The target is a phospholysine phosphohistidine inorganic pyrophosphate phosphatase from Gammaproteobacteria. The site lies toward its C-terminus, where loops, a short strand and helical segments form a surface of mixed polar and nonpolar character.

Target sequence: MIKGLLLDIGGVLTEDGAALPDAVSALSQIRASGLPLRLLTNTSRRNASQVLNELRALKFDVADDELITAPIAVKHYLQRRQLRPYIIATPALQQDFVDIDDTKPNAVVVFDAAEGFSYQTLDAAFQYLQDGAELVAVGDNKFYRSAGRLHLDAGPFIKALEYAAGTQAEVIGKPSNAFYQSVVNEMGLAPDQVMMVGDDVVSDVLGASAAGLQSCLCCTGKYQRGDELKAPNAIMIAEISQLLPVIAAG

The binder is a 64-residue miniprotein with two helices joined by a loop.

Starting binder sequence: MLSPKEFAALMLAIMQAIFRAVAAAADKNGISDEELKKMFREANKYFFKILDIYEKLYQKEKKQ

This is the structural model for those sequences.
């Protein structure tokens, strides 16, 4: 029996900066059902407050503690492992980590820092890695598009550190097992009691299933024909408004 | 007579099979991914309409 829900934001609730059809009312109905829910995103440039404000501007009714970003999952990972981080991130995201002990860092954490990627910050990270710090990241995308141009994402900088220090980053975020386990543990549920709903068959559906969660392929956003063949046991829904009937039936 | 909950479960099982069959046929018939997603959304509207009709019929039958 499903006792909790994880919902991807991009391609399930929103697309191109706007709410998808019926998504606002669907989320309201899910909340009214009383099932614990969390909203997920892998963004690491913006902090949780910025993401919440964007959702609320689109009229989504979201509680502060219902949003899980990849940085939030990293924070839980650091706390669980008692790691002391040197963090490369935007100033806004840095504020979310001020309560973590960062003395004598034994972890290097790389978020999408934009202008925070400098020789100085990367060389400092390299020194900590040479001293045995583990390398933690949330994504390794090569580039992103903005204002008609391609710009470097965090991936090249993570690769530079991996190459120089001879190590591999632990990636925290969808589809990692550590990410899903962290979220499920915070909900106080067992993995098989939680359903992940997403439009990305690899990161949302297969990633959640590999972590022991139930999974649902939402055929909006990034869905492409043939994705269902990659996850033959996943429940398919046409859009998020179909979710509650599916759960109530099962 | 199936309860509304049992009927919804049956309809969802049928819809799963239909969605998978239509997706498999889409490559062979030149249907774009955007058109396929539109077809799924339209089917979902009918799914809700059928559930509403069944609920009304179920309540009427229980009164008799």
């Amino acid at each position: 029996m499903i006792k909790g829900l994880l919902l991807d934001i991009g391609g399930v609730l929103t697309e191109d900066g706007a709410a998808l059809p019926d998504a606002v009312s669907a989320l309201s109905q899910i909340r009214a059902s009383g099932l614990p829910l969390r909203l997920l995103t892998n963004t690491s440039r913006r902090n949780a407050s910025q993401v919440l404000n964007e959702l609320r501007a689109l009229k989504f009714d979201v509680a502060d503690d219902e949003l899980i970003t990849a940085p939030i999952a990293v924070k839980h990972y650091l706390q669980r492992r008692q790691l002391r981080p040197y963090i490369i991130a935007t100033p806004a995201l840095q504020q979310d980590f001020v309560d973590i002990d960062d003395t004598k860092p034994n972890a290097v954490v790389v978020f999408d820092a934009a202008e925070g990627f400098s020789y100085q910050t990367l060389d400092a990270a390299f020194q900590y890695l040479q001293d045995g710090a583990e390398l933690v990241a949330v994504g390794d995308n090569k580039f992103y598009r903005s204002a008609g141009r391609l710009h470097l994402d965090a991936g090249p900088f993570i690769k530079a550190l991996e190459y120089a220090a001879g190590t591999q980053a632990e990636v925290i975020g969808k589809p990692s097992n550590a990410f899903y386990q962290s979220v499920v543990n915070e909900m106080g549920l067992a993995p098989d009691q939680v359903m992940m709903v997403g439009d990305d068959v690899v990161s949302d559906v297969l990633g959640a299933s590999a972590a022991g969660l139930q999974s649902c392929l939402c055929c909006t956003g990034k869905y492409q024909r043939g994705d269902e063949l990659k996850a033959p046991n996943a429940i398919m829904i046409a859009e998020i408004s179909q979710l509650l009937p599916v759960i109530a039936a099962g | 007579m199936l309860s509304p909950k049992e009927f919804a479960a049956l309809m969802l099982a049928i819809m799963q099979a239909i969605f998978r069959a239509v997706a498999a046929a889409a490559d062979k018939n030149g249907i774009s991914d955007e058109e396929l997603k539109k077809m799924f959304r339209e089917a979902n509207k009918y799914f809700f309409k059928i559930l509403d009709i069944y609920e009304k019929l179920y309540q009427k039958e229980k009164k008799q």

Every structure described here, and every gain, loss or neutral effect, is a computational estimate rather than a measurement. Each mutant is built on the running best, initially the starting binder, and compared with it. Substitutions are always in the binder, and residues numbered above 200 always belong to the target.

## Mutant 1: positions 5, 20, 36 and 48

The combination of Lys5→Leu, Arg20→Leu, Leu36→Trp and Phe48→Ile is predicted to come out behind the running best. No reliable bound arrangement emerges, so only the old contacts can be read. Lys5 merely grazes the target, Leu36 rests against Tyr223 and Arg225, and Phe48 lies on Ser241, Gln242 and Pro245. Arg20 hydrogen bonds to the backbone of Glu228, Pro232 and Ala234. Any of these interactions could be disturbed, and the loss cannot be assigned to one substitution.

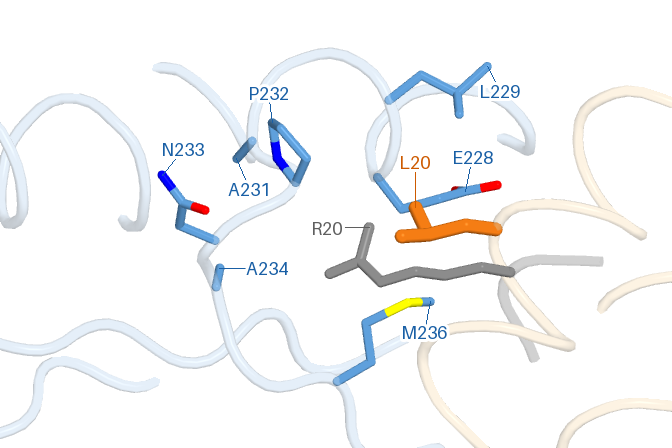
Arg20→Leu is shown near target Glu228, Pro232, Ala234 and Met236, with the old side chain gray, the new one orange and target residues blue, as in all the close-ups. Each close-up shows one of several predicted models, with close polar atoms joined by dashes; only those that persist from model to model count as bonds in the text.

## Mutant 2: position 20

By the computed estimate, Arg20→Leu alone is a large loss for binding. Again the binder has no dependable placement. Arginine ends in a guanidinium group that can donate hydrogen bonds to several backbone carbonyls at once, whereas the leucine side chain can donate none. Losing that anchor in the first helix is the likely cause, and the starting binder is retained.

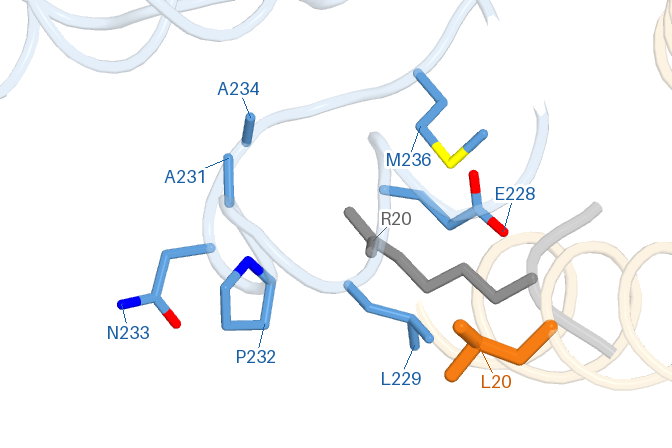
Arg20→Leu is shown with target Glu228, Ala231, Pro232, Ala234 and Met236.

## Mutant 3: position 9

The Ala9→Ser variant's predicted engagement with the target remains about steady. Alanine only brushes Ala249, while the serine hydroxyl forms a hydrogen bond to its backbone. Elsewhere, Arg20 stops packing against Glu228. A bond at the edge of an interface competes with water and may be worth little. The substitution is not kept.

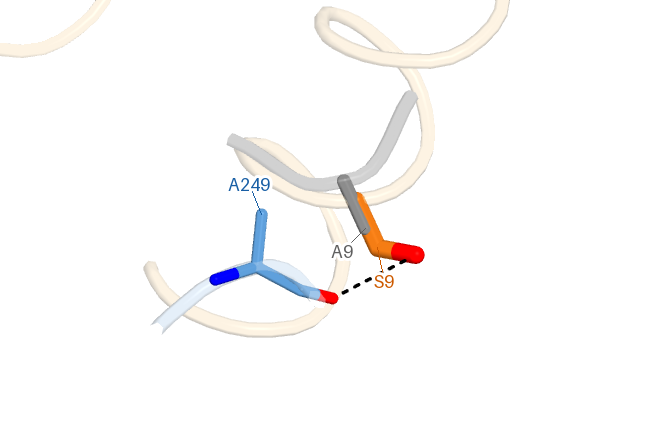
Ala9→Ser is shown beside target Ala249.

## Mutant 4: positions 33 and 40

If Asp33→Asn and Phe40→Leu are tested together, the predictions put them ahead of the running best. In the second helix, Asn33 gives up the aspartate's salt bridge with Arg225 but preserves the hydrogen bond to its backbone and the contact with Gln224. Leu40 touches only Cys219, where phenylalanine also reached Tyr223 and Ala238.

Other contacts shift as well. Arg20 adds a backbone hydrogen bond at Ala231, Asn44 trades a bond to Glu239 for one to Gln242, Lys37 leaves Cys219, and Arg41 leaves the target's Pro21. The smaller side chain at 40 may let the helices settle differently, although the two substitutions cannot be separated. Both are carried forward.

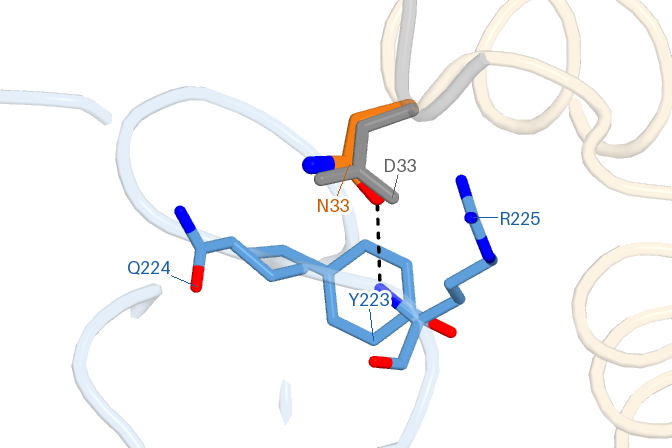
Asp33→Asn is shown with target Tyr223, Gln224 and Arg225.

## Mutant 5: position 27

In the calculations, Asp27→Glu is a gain for binding. Aspartate lies against Arg225 and forms a salt bridge with it, yet the glutamate, one methylene longer, hardly reaches it in this model. The contacts therefore do not explain the result. One possibility is that glutamate, the better helix former, steadies the end of the first helix. This mutant becomes the running best.

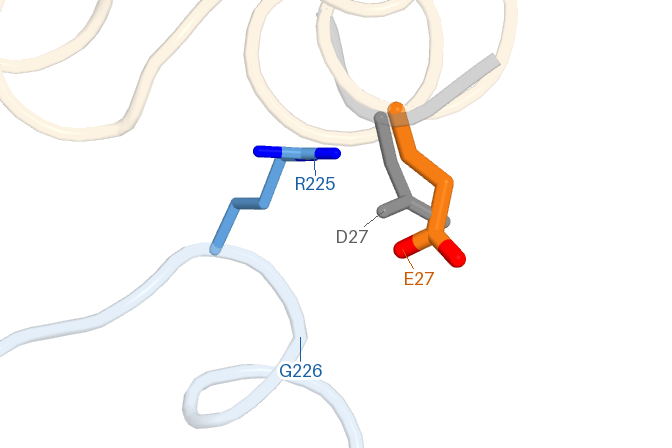
Asp27→Glu is shown near target Arg225 and Gly226.

## Mutant 6: positions 27 and 36

With Glu27→Pro and Leu36→Met, predicted engagement with the target fades sharply. No credible complex is obtained. Proline lacks a backbone amide hydrogen and may distort the first helix, while flexible methionine may fit less well than leucine against Tyr223 and Arg225. Either could be responsible, and neither is kept.

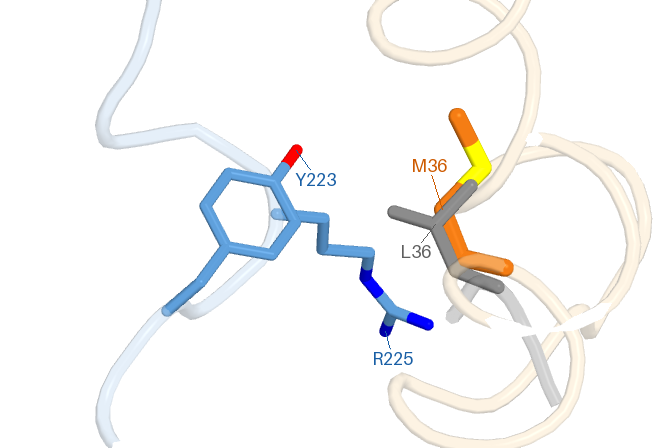
Leu36→Met is shown with target Tyr223 and Arg225.

## Mutant 7: position 20

Tested on the current background, Arg20→Leu is expected to fall far behind the running best. Here a modelled complex shows what is lost. Arginine bonds to the backbone of Glu228, Ala231, Pro232 and Ala234 and lies against Pro232 and Met236, whereas leucine only touches Glu228. Gln16 also loses contact with Ile235, and Ala23 with Glu228, suggesting that the arginine holds its neighbours in place. Arg20 stays.

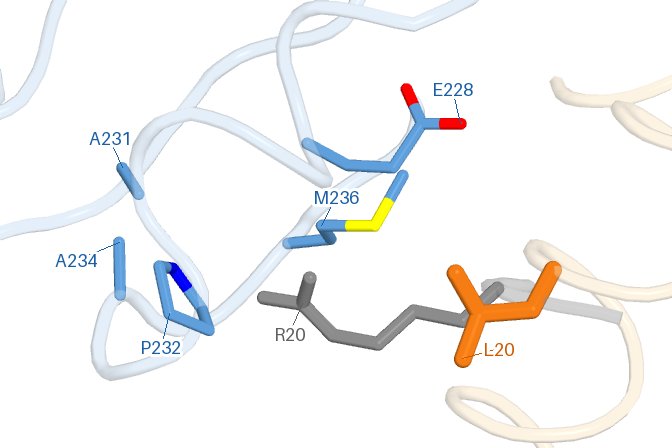
Arg20→Leu is shown among target Glu228, Ala231, Pro232, Ala234 and Met236.

## Mutant 8: position 48

As modelled, Phe48→Ser is a gain for binding. Although Phe48 touches the target in the starting complex, it has no persistent contact in the running best, and neither does serine. The only other change is that Asn44 moves off Ala238. Removing an unused hydrophobic ring may help, but the contacts offer no clear reason. Ser48 is carried forward.

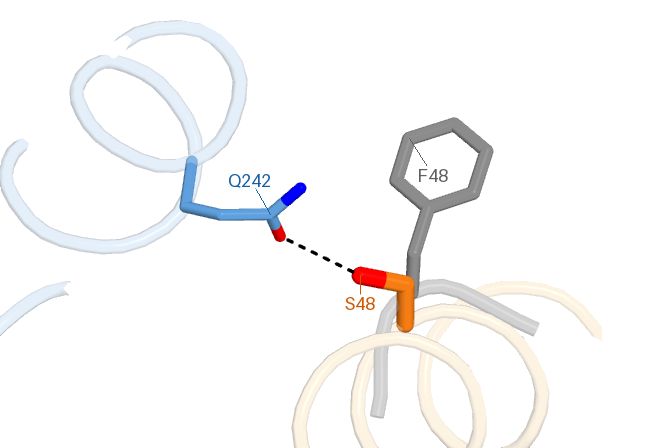
Phe48→Ser is shown with target Gln242.

## Mutant 9: positions 24, 30 and 31

The variant carrying Ala24→Met, Gly30→Ser and Ile31→Phe likely loses much of its predicted engagement with the target. Its position on the target cannot be assigned with confidence. In the running best, Ala24 skims Glu228, Gly30 skims Arg225, and the backbone of Ile31 hydrogen bonds to Arg225. Glycine permits turns that other residues adopt with difficulty, so these larger side chains may reshape or crowd the binder's loop. All three are discarded.

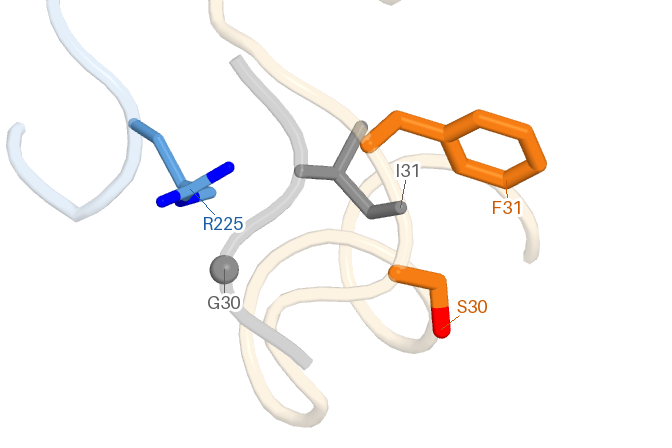
Ile31→Phe and Gly30→Ser are shown beside target Arg225.

## Mutant 10: position 9

On this background, Ala9→Ser should come out level with the running best in predicted binding. Serine again replaces a glancing contact with a hydrogen bond to the backbone of Ala249. Lys5 gains a bond to the backbone of Ala248, and Asn33 gains one to Arg225. Additional hydrogen bonds evidently need not improve a design, perhaps because they displace equally good bonds to water. The running best is unchanged.

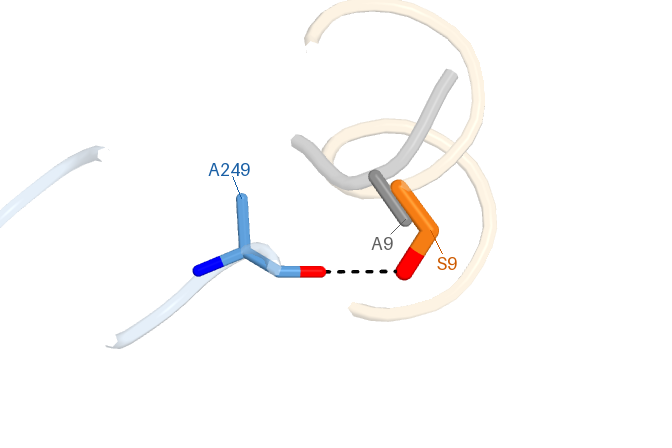
Ala9→Ser is shown next to target Ala249.

## Mutant 11: positions 12, 20, 27 and 36

Taken together, Leu12→Phe, Arg20→Asp, Glu27→Asp and Leu36→Ile are a large predicted loss for binding. The model yields no trustworthy complex. Leu12 had rested on Val246 and Ala249, Leu36 on Tyr223 and Arg225, and Glu27 by this stage forms a salt bridge with Arg225. Asp20 is a strong suspect, since it offers a short, negative side chain to backbone carbonyls and a nearby glutamate, but the others may contribute. None is retained.

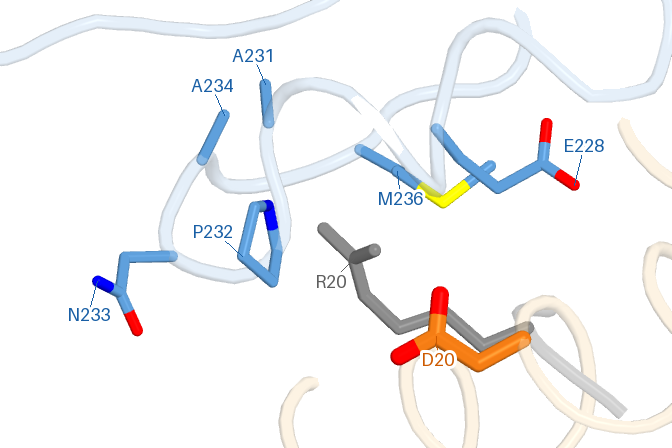
Arg20→Asp is shown with the variant laid onto the earlier design's pose, near target Glu228, Ala231, Pro232 and Ala234.

## Mutant 12: positions 15, 18 and 27

With Met15→Glu, Ile18→Val and Glu27→Tyr, predicted engagement with the target likely intensifies. Met15 has only marginal contact with Met236 and Val246, whereas the glutamate can accept a hydrogen bond from Gln242. Tyr27 exchanges the salt bridge for packing against Arg225 and Gly226, a reasonable fit because aromatic rings associate well with arginine. Neither residue at 18 makes lasting target contact. The individual contributions are unknown, and all three enter the running best.

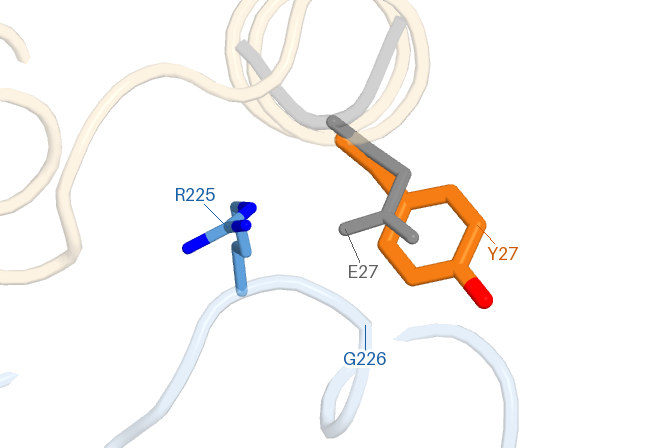
Glu27→Tyr is shown with target Arg225 and Gly226.

## Mutant 13: positions 15, 16, 36 and 37

A mutant combining Glu15→Gln, Gln16→Asp, Leu36→Gly and Lys37→Val is predicted to come out far behind the running best. No convincing binding geometry is found. Glu15 had bonded to Gln242, while Gln16 had touched Ile235 and bonded to the backbone of Met236. Leu36 and Lys37 had together covered Cys219, Thr220, Tyr223 and Arg225, with the lysine also bonding to the backbone of Gly221. Shorter side chains probably cannot reach these partners, and glycine may weaken the helix. The set is dropped.

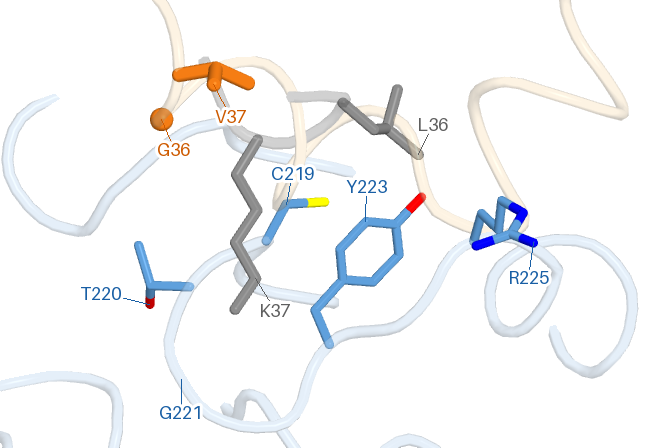
Lys37→Val and Leu36→Gly are shown with the variant laid onto the earlier design's pose, near target Cys219, Thr220, Gly221, Tyr223 and Arg225.

## Mutant 14: positions 9, 25, 27 and 43

By the computed estimate, the set Ala9→Ser, Ala25→Tyr, Tyr27→Glu and Ala43→Ile is a gain for binding. Glu27 gives up the tyrosine's contact with Gly226 but restores the salt bridge to Arg225, which also gains a hydrogen bond from the backbone of Ala26. Ser9 bonds to the backbone of Ala249, though this was neutral in isolation. Positions 25 and 43 have no steady target contact before or after, so any effect there is presumably on the binder's own structure. All four are carried forward, with no single one established as the cause.

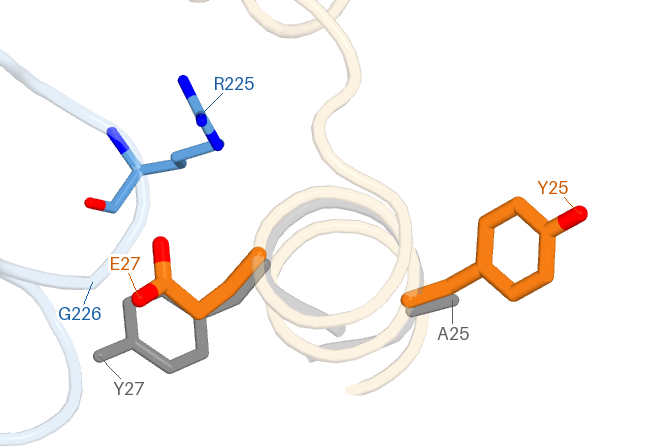
Tyr27→Glu and Ala25→Tyr are shown with target Arg225 and Gly226.

## Mutant 15: positions 9, 20 and 40

The Ser9→Asn, Arg20→Tyr, Leu40→Met variant's predicted engagement with the target likely fades. Asn9 keeps the bond to Ala249 and packs against it, Met40 reaches Tyr223 as well as Cys219, and Asn33 adds a bond to Arg225. Tyr20 lies against Glu228, Leu229 and Met236, but of the arginine's backbone bonds it preserves only that to Glu228. Leu12, Ala23 and Ala26 also lose contacts, with Ala249, Glu228 and Arg225 respectively. A single hydroxyl is probably a poor replacement for the guanidinium, although this mutant does not isolate it. The running best stands.

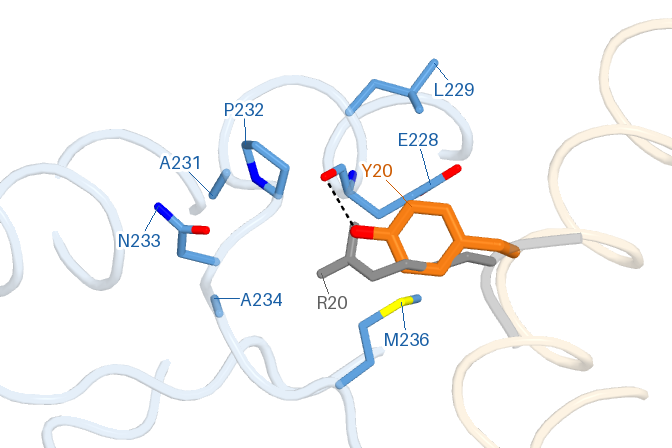
Arg20→Tyr is shown with target Glu228, Leu229, Ala231, Pro232, Ala234 and Met236.

## Mutant 16: positions 19, 20, 27 and 33

If Phe19→Thr, Arg20→Val, Glu27→Ile and Asn33→Ser are tested together, the predictions place them far behind the running best. The bound arrangement is left uncertain. Threonine is probably too small to cover Met236, Ile237 and Ala238 as Phe19 does, and valine cannot supply the hydrogen bonds of Arg20. Isoleucine removes the salt bridge to Arg225, and serine may fall short of that residue's backbone. The damage may well be shared, and none of the four is kept.

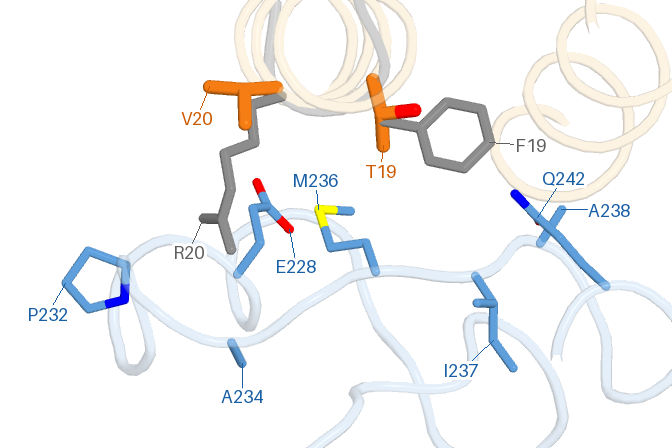
Arg20→Val and Phe19→Thr are shown with the variant laid onto the earlier design's pose, near target Glu228, Pro232, Ala234, Met236, Ile237 and Ala238.

## The resulting design

The best design overall is mutant 14. Its predicted binding is far better than that of the starting binder, and its interface is modelled with confidence. It carries Ala9→Ser, Met15→Glu, Ile18→Val, Ala25→Tyr, Asp27→Glu, Asp33→Asn, Phe40→Leu, Ala43→Ile and Phe48→Ser.

Final binder sequence: MLSPKEFASLMLAIEQAVFRAVAAYAEKNGISNEELKKMLREINKYFSKILDIYEKLYQKEKKQ

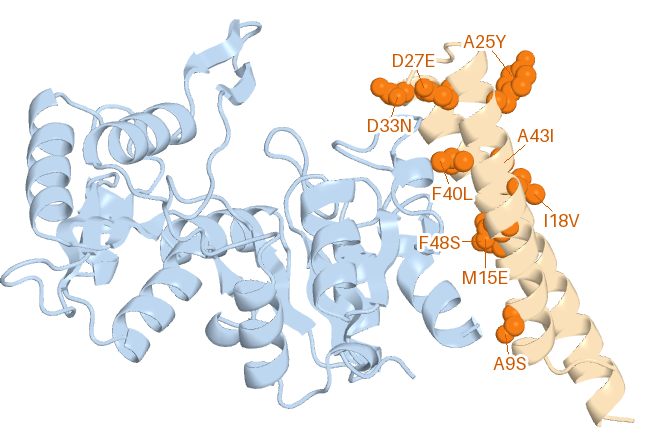
The whole final complex is shown with the target pale blue, the binder pale orange and the side chains that differ from the start as orange spheres.

## What the target asks of a binder

The predictions most clearly favor arginine at binder position 20, where one long side chain bonds to the backbone of Glu228, Ala231, Pro232 and Ala234. Every mutant that replaces it fares worse. Along the same helix, the favored design has hydrophobic Leu12 on Val246 and Ala249, aromatic Phe19 over Met236 to Ala238, and polar Glu15 and Gln16 bonding to Gln242 and the Met236 backbone.

A second centre is the target's Arg225, surrounded by Glu27, Asn33, Leu36 and the backbone of Ala26 and Ile31. Glutamate is preferred to aspartate at 27, and tyrosine also appears in an improved mutant, so a salt bridge does not seem obligatory. Lys37 reaches the Gly221 backbone, Leu40 covers Cys219, and Arg41 and Asn44 meet Glu239 and Gln242. Position 9 accepts alanine or serine about equally, and a small polar residue is favored at 48.

Above all, the predictions argue against losing Arg20. On the weaker evidence of combined substitutions, they also disfavor proline at 27, larger residues in the connecting loop, replacement of Leu36, and shorter side chains at 16, 19 and 37.